# Fitting a nanobody to a SinR family protein

Where a helix runs out into a glycine-containing turn, a binder finds few side chains to grip. It has to satisfy exposed backbone groups while accommodating the hydrophobic and charged residues around them. This site on a bacterial SinR family protein posed that problem for a nanobody.

Target sequence: MAVYVIGYDLDKPGQDYSSLIAEIKGLGSWWHCLDSTWIINTQLTATEVRDALKAKMDANDKLLVAAVGAPGAWSGFDKNCSDWLLKNLH

Starting nanobody: QWQLVESGGGLVQAGGSLRLSCTASGFTDDILSMGWYRQTAGNEREWVAFILYSGTAFYADSVKGRFTISRDNAKNTVYLQMNSLKPEDTAVYYCAARSDRNRDFSWGQGTPVTVSS

Backbone model:
Amino acid sequence: MAVYVIGYDLDKPGQDYSSLIAEIKGLGSWWHCLDSTWIINTQLTATEVRDALKAKMDANDKLLVAAVGAPGAWSGFDKNCSDWLLKNLH
Amino acid sequence: QWQLVESGGGLVQAGGSLRLSCTASGFTDDILSMGWYRQTAGNEREWVAFILYSGTAFYADSVKGRFTISRDNAKNTVYLQMNSLKPEDTAVYYCAARSDRNRDFSWGQGTPVTVSS
Repeated sequence: MAVYVIGYDLDKPGQDYSSLIAEIKGLGSWWHCLDSTWIINTQLTATEVRDALKAKMDANDKLLVAAVGAPGAWSGFDKNCSDWLLKNLH
Repeated sequence: QWQLVESGGGLVQAGGSLRLSCTASGFTDDILSMGWYRQTAGNEREWVAFILYSGTAFYADSVKGRFTISRDNAKNTVYLQMNSLKPEDTAVYYCAARSDRNRDFSWGQGTPVTVSS
């Protein structure tokens, strides 16, 4: 299992990105408590995550997939968001 | 209530094949991903294979080239075709699924597979 932060910039924000969101949610247990930032816990490599998400994006969109772990710190999230981080960010 | 029901496990000789099935019921959303894990006594569950709603499949290195995962989205069913089975494939095989509204896997009860030498 590995934990990745996923960040993106979408070149055309008015487009329907529902297939990208569905792909992120399908790849692992997920956290989405910031607008364009997801954290997932998955069995896949960073390259496999990137390739799966890239297939749902335009050529001008930007994507980052990076492994993350403890230590972490956060502020301003509700219990649901915070509990996920406590369980998964290690 | 969401339920995942596995079938197809059993006893098979090394070199043989089995096909596992898992059907999800009680879901109101699309199932975004389905997968298989396995567990031997005293060990953690080990990931085997994973398939997205799109049909994109991923495999653990230990099963690549021998196992094939597929899904039927209309029936909410995932299959694991296990070929060239080895004694080390002996485990209880668990189905897992994730929907749009669930952050974590839902799990089946498991189906035992025994590969004899």

All structures and outcomes here were computed rather than measured, so every verdict on binding is a prediction drawn from a modelled interface.

Numbering runs sequentially along each chain. Residues belong to the nanobody unless marked as the target's. Each step was built on the current lead, the best design up to that point.

## 1. R98F

In CDR3, R98 lay against target G28 and hydrogen-bonded to the backbone of target G26 and G28. Phenylalanine weakened the modelled interaction, so the start remained the current lead. The ring touched target G28 and S29 but could not donate those hydrogen bonds, a likely reason for the decline.

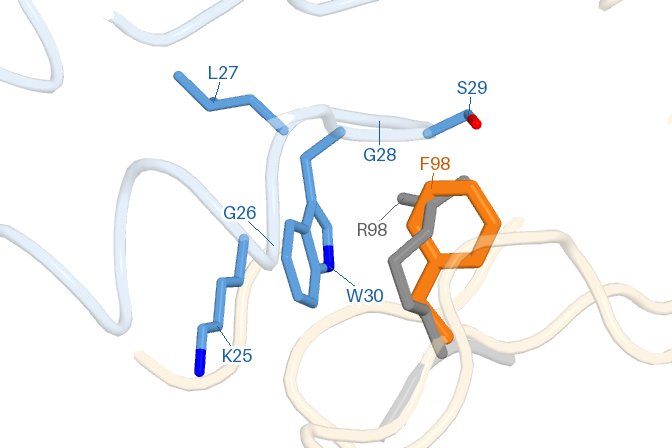
R98F beside target K25 to W30, with the old side chain gray, the new one orange and target residues blue. Dashes in these pictures mark polar contacts in a single prediction; the description keeps to bonds found in a majority of the models.

## 2. D100T and R103S

Further along CDR3, D100 formed a salt bridge with target K25, while R103 touched target W30 and W84 and hydrogen-bonded to target S29 and N80. The modelled interaction was essentially unchanged, and the pair was not kept. T100 bonded to target K25 through its backbone, and S103 stayed against target S29 and W30, perhaps offsetting the lost contacts.

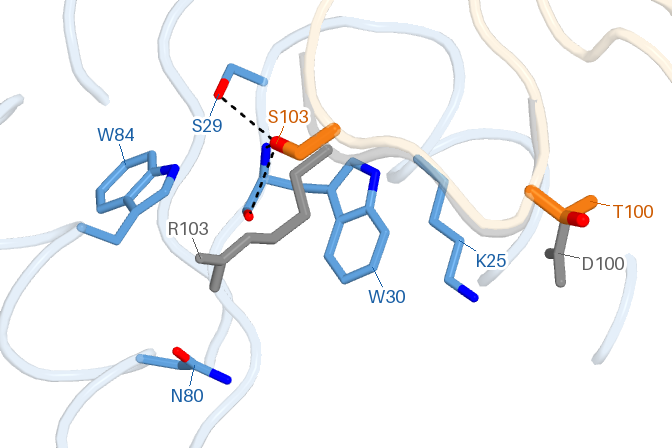
D100T and R103S near target K25, S29, W30, N80 and W84.

## 3. S54L and R103A

S54 in CDR2 grazed target E23 and K56, while R103 reached across to target N80 and W84. Together these replacements gave a weaker modelled interaction. L54 only brushed target K56, and A103 retained just target S29 and W30. Lost reach may have mattered, although step 2 had tolerated a similar loss.

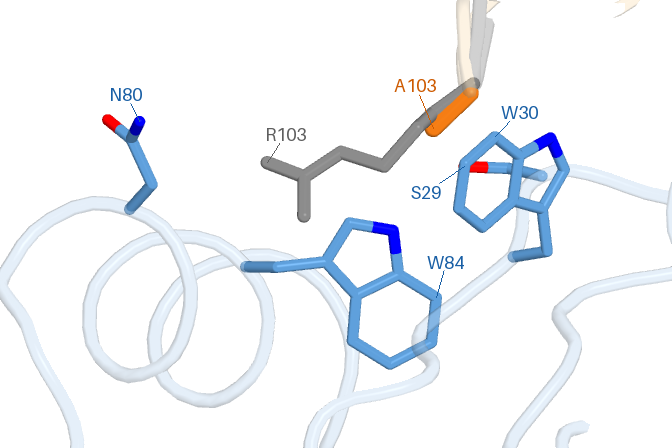
R103A near target S29, W30, N80 and W84.

## 4. F58W and R103Y

F58 in CDR2 rested on target L44 and E48, and R103 on target W30 and W84. The modelled interaction came out weaker. W58 added target L27 and A52, and Y103 kept the tryptophans but lost target N80. Framework W47 and CDR3's R98 also lost contacts, suggesting that the new rings shifted the fit.

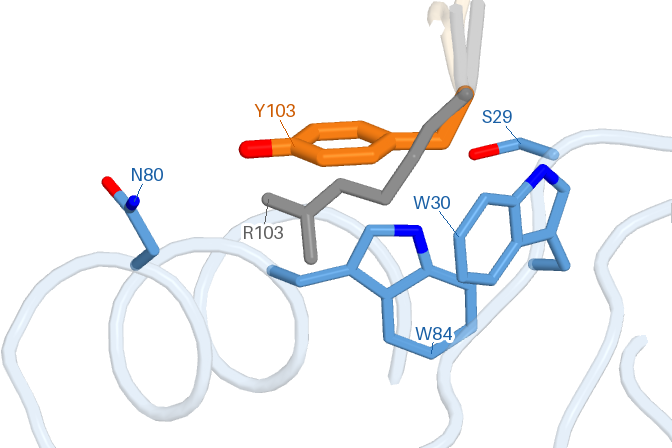
R103Y beside target S29, W30, N80 and W84.

## 5. R103K and D104E

R103 and its CDR3 neighbor D104 both hydrogen-bonded to target S29. These charge-preserving replacements left the modelled interaction about level and were not adopted. K103 touched only target W30, and E104 skimmed target K87, so the original hydrogen bonds appeared dispensable.

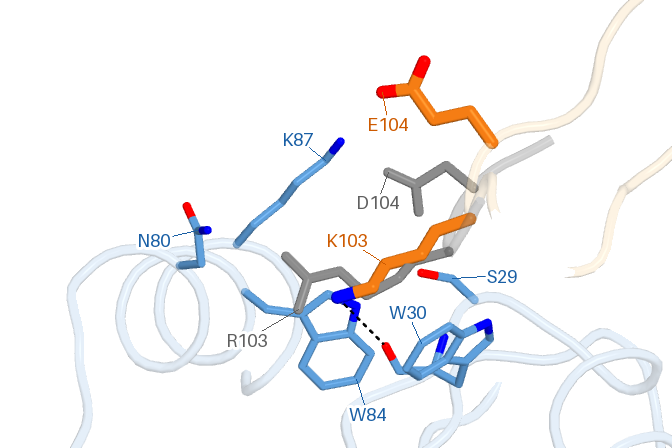
R103K and D104E near target S29, W30, N80, W84 and K87.

## 6. L32D and F50W

L32 in CDR1 touched target A22 and K25, and F50 in CDR2 covered target G26 and L27. The modelled interaction became far weaker, and the nanobody could not be placed reliably. A partly buried charge or an oversized ring could have been responsible, but the two were not separated.

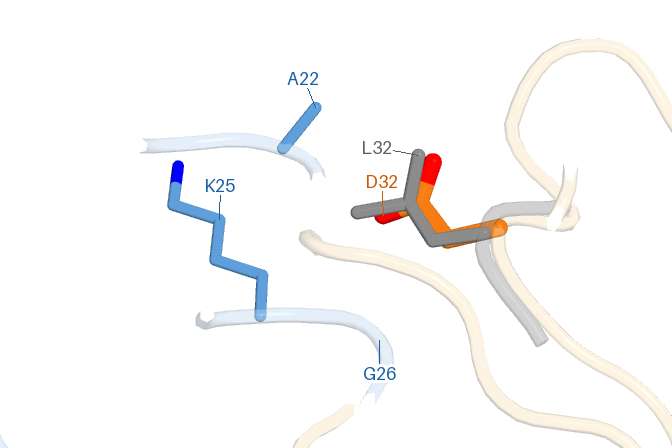
L32D beside target A22, K25 and G26.

## 7. L52D and F58L

Within CDR2, L52 lay across target E23, G26 and L27, while F58 met target L44 and E48. A far weaker modelled interaction followed, with no dependable arrangement of the complex. Aspartate may have been repelled by target E23, and leucine may have left hydrophobic surface uncovered.

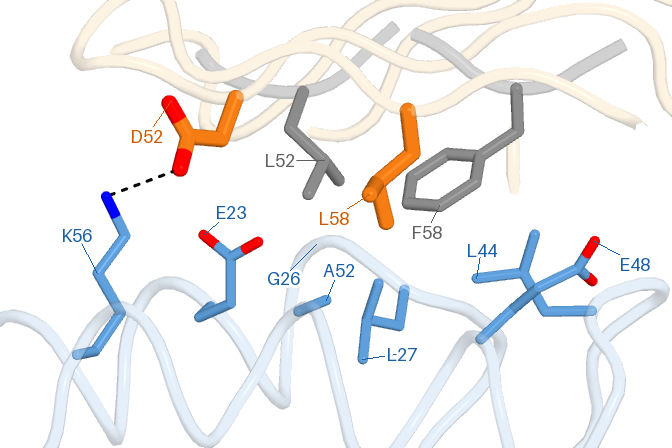
L52D and F58L near target E23, G26, L27, L44 and E48.

## 8. D100E and R103P

D100 paired with target K25, and R103 contacted target S29, W30, N80 and W84. The modelled interaction grew stronger, and this variant became the current lead. E100 and P103 hydrogen-bonded through their backbones to target K25 and S29 respectively, and the proline ring sat against target S29 and W30. Proline may have stiffened the loop in a useful shape, though neither replacement was tested alone.

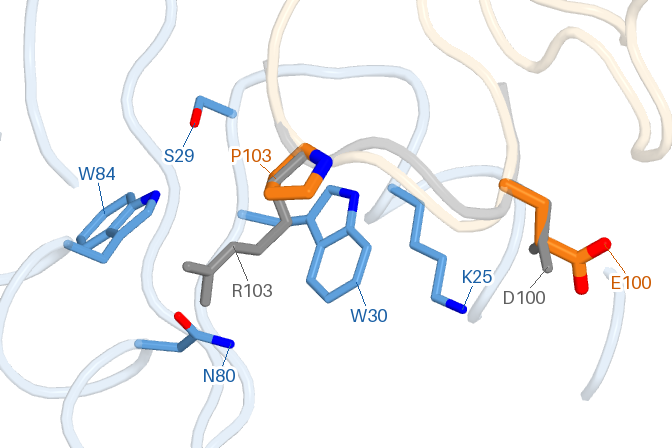
D100E and R103P near target K25, S29, W30, N80 and W84.

## 9. N102P

N102 in CDR3 made only glancing contact with target W30. With proline there, the modelled interaction weakened. P102 had no lasting contact, P103 lost its hold on target S29, and R98 lost its bond to target G26. Consecutive prolines probably distorted the loop.

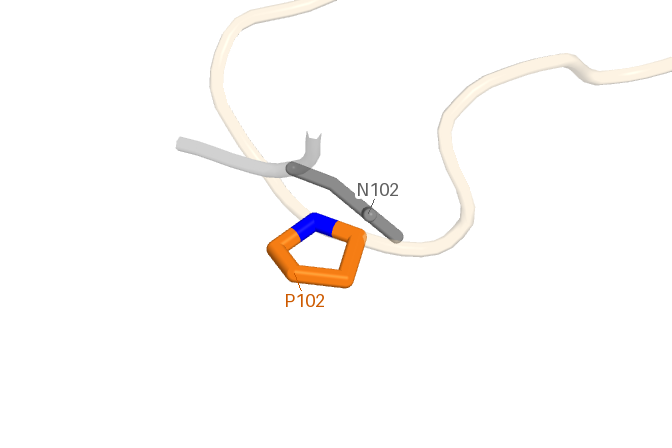
N102P, with no target residue near enough to be drawn.

## 10. T56R

T56 in CDR2 lightly brushed target E23. Arginine strengthened the modelled interaction and joined the current lead. Its longer side chain reached target D51 and A52, probably adding contact area while placing positive charge near an acidic residue, although no salt bridge was seen.

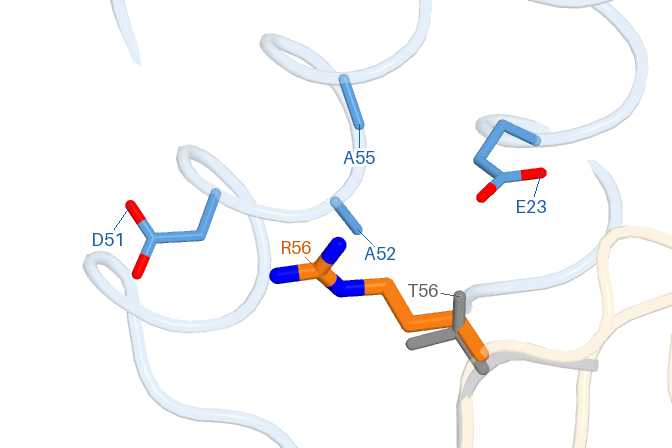
T56R near target E23, D51, A52 and A55.

## 11. R98N and N102E

R98 touched target G28 and bonded to its backbone, while N102 grazed target W30. This pair made the modelled interaction far weaker. N98 bonded to the backbone of target K25 instead, E102 remained peripheral, and S54 lost a hydrogen bond to target E23. Asparagine was plausibly too short to cover the turn, but the added charge could also have contributed.

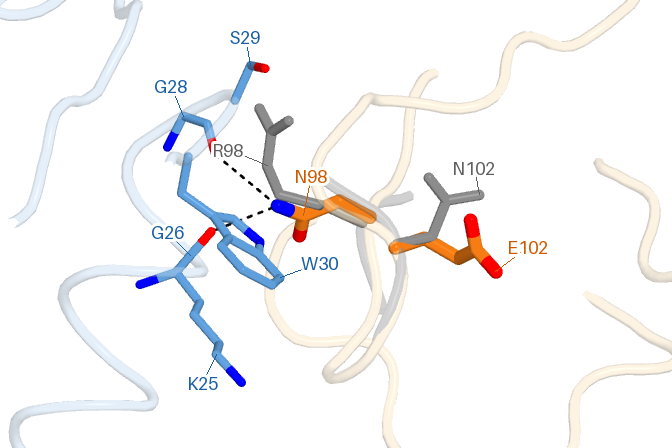
R98N and N102E near target K25, G26, G28, S29 and W30.

## 12. S33I

S33 in CDR1 sat against target G26 and hydrogen-bonded to its backbone. This replacement alone greatly weakened the modelled interaction, leaving no trustworthy placement. Isoleucine lacks a hydroxyl and is bulkier, so it probably both removed the bond and crowded the helix.

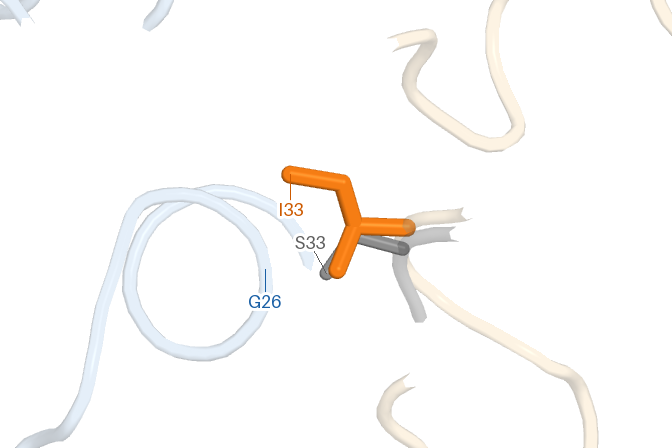
S33I beside target G26.

## 13. L32V and F105D

L32 touched target A22 and K25, whereas F105 in CDR3 had no consistent contact. The modelled interaction strengthened, and both replacements entered the current lead. V32 added target G26, R98 gained a bond to the backbone of target K25, and D105 stayed uninvolved. The compact valine may have allowed a closer approach, although an indirect effect of D105 could not be excluded.

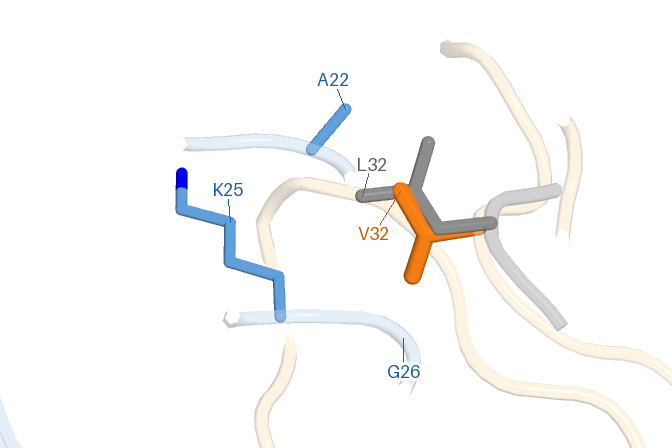
L32V beside target A22, K25 and G26.

## 14. V32E and N102W

V32 nestled against target A22, K25 and G26, and N102 skimmed target W30. The result was a far weaker modelled interaction. E32 lost target G26, R98 lost its bond to target K25, and W102 added little contact. Glutamate may have suited this close nonpolar fit poorly, but its share of the effect was unresolved.

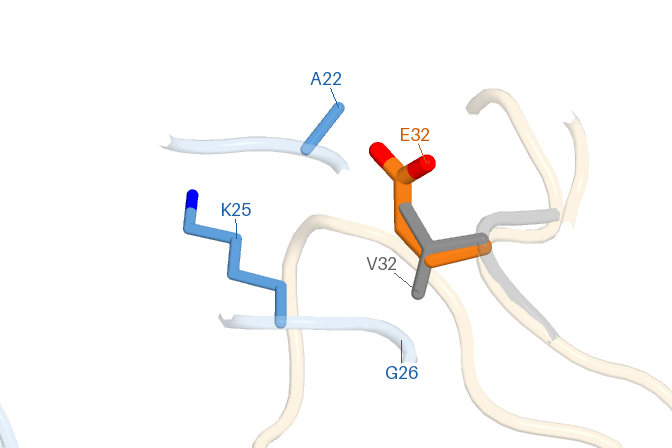
V32E beside target A22, K25 and G26.

## 15. V32Q

Here only V32, resting on target A22, K25 and G26, was replaced. Glutamine made the modelled interaction weaker. The contact with target G26 and R98's bond to target K25 again disappeared, suggesting that a longer polar side chain disturbed the fit even without a charge.

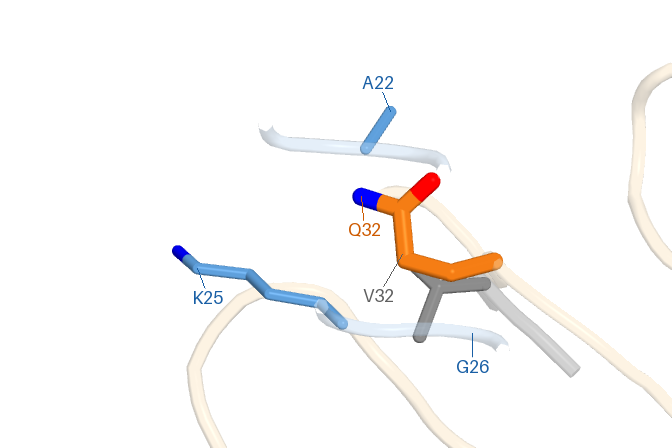
V32Q beside target A22, K25 and G26.

## 16. V32Y and R56M

V32 covered target A22, K25 and G26, and R56 leaned on target A52. The modelled interaction weakened with this pair. M56 kept target A52, Y32 exchanged target G26 for target W30, and E100 and D104 gained salt bridges. However, R98 and E100 lost their backbone-mediated bonds to target K25. Bulk at 32 or the missing charge at 56 may have outweighed the gains.

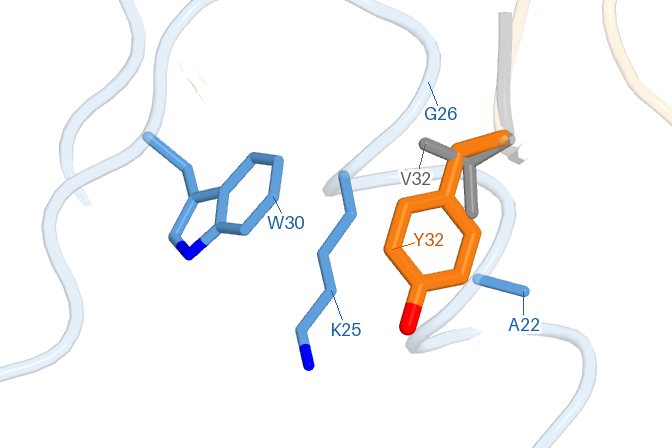
V32Y near target A22, K25, G26 and W30.

## 17. R56T and R98N

R56 touched target A52, and R98 bonded to the backbone of target K25, G26 and G28. Without these arginines, the modelled interaction was far weaker. T56 merely grazed target E23, and N98 bonded only to target G28. Undoing step 10 and thinning the backbone bonds probably both contributed.

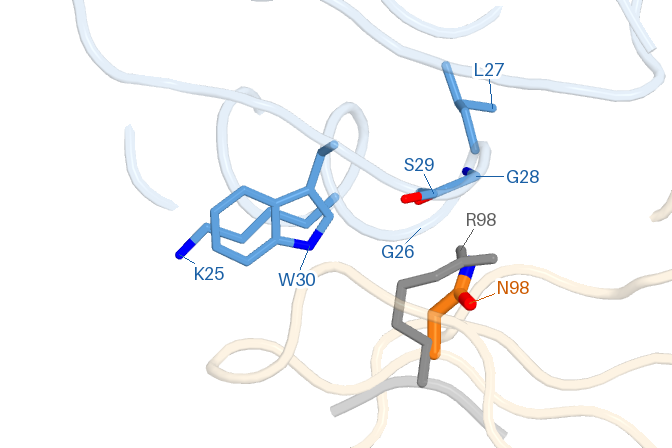
R98N beside target K25 to W30.

## The best design and what this target wants

The design from step 13 ranked highest, with a far stronger modelled interaction than the start and a confidently predicted interface. It carried L32V, T56R, D100E, R103P and F105D.

Final sequence: QWQLVESGGGLVQAGGSLRLSCTASGFTDDIVSMGWYRQTAGNEREWVAFILYSGRAFYADSVKGRFTISRDNAKNTVYLQMNSLKPEDTAVYYCAARSERNPDDSWGQGTPVTVSS

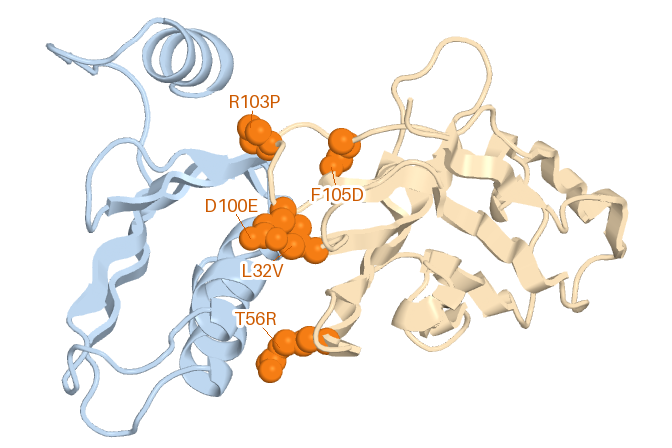
The final complex, with the target pale blue, the nanobody pale orange and side chains that differ from the start as orange spheres.

The predictions favored hydrogen-bond donors aimed at the target's backbone from K25 to G28: a small serine at 33 and a long arginine at 98. Around them, they favored compact valine at 32 and hydrophobic F50, L52 and F58 over the patch formed by target L27 and L44. Arginine at 56 extended the interface to target A52, with W47 and S54 meeting target Q43 and E23 respectively. E100 and P103, favored as a pair, presented their own backbones to target K25 and S29.

The predictions disfavored isoleucine at 33, phenylalanine at 98, glutamine at 32 and proline at 102 beside P103. Variants with acids at 32 or 52, or asparagine at 98, fared far worse, though always alongside another replacement. Overall, a close fit to the target's backbone appeared to matter more than extra salt bridges or larger rings.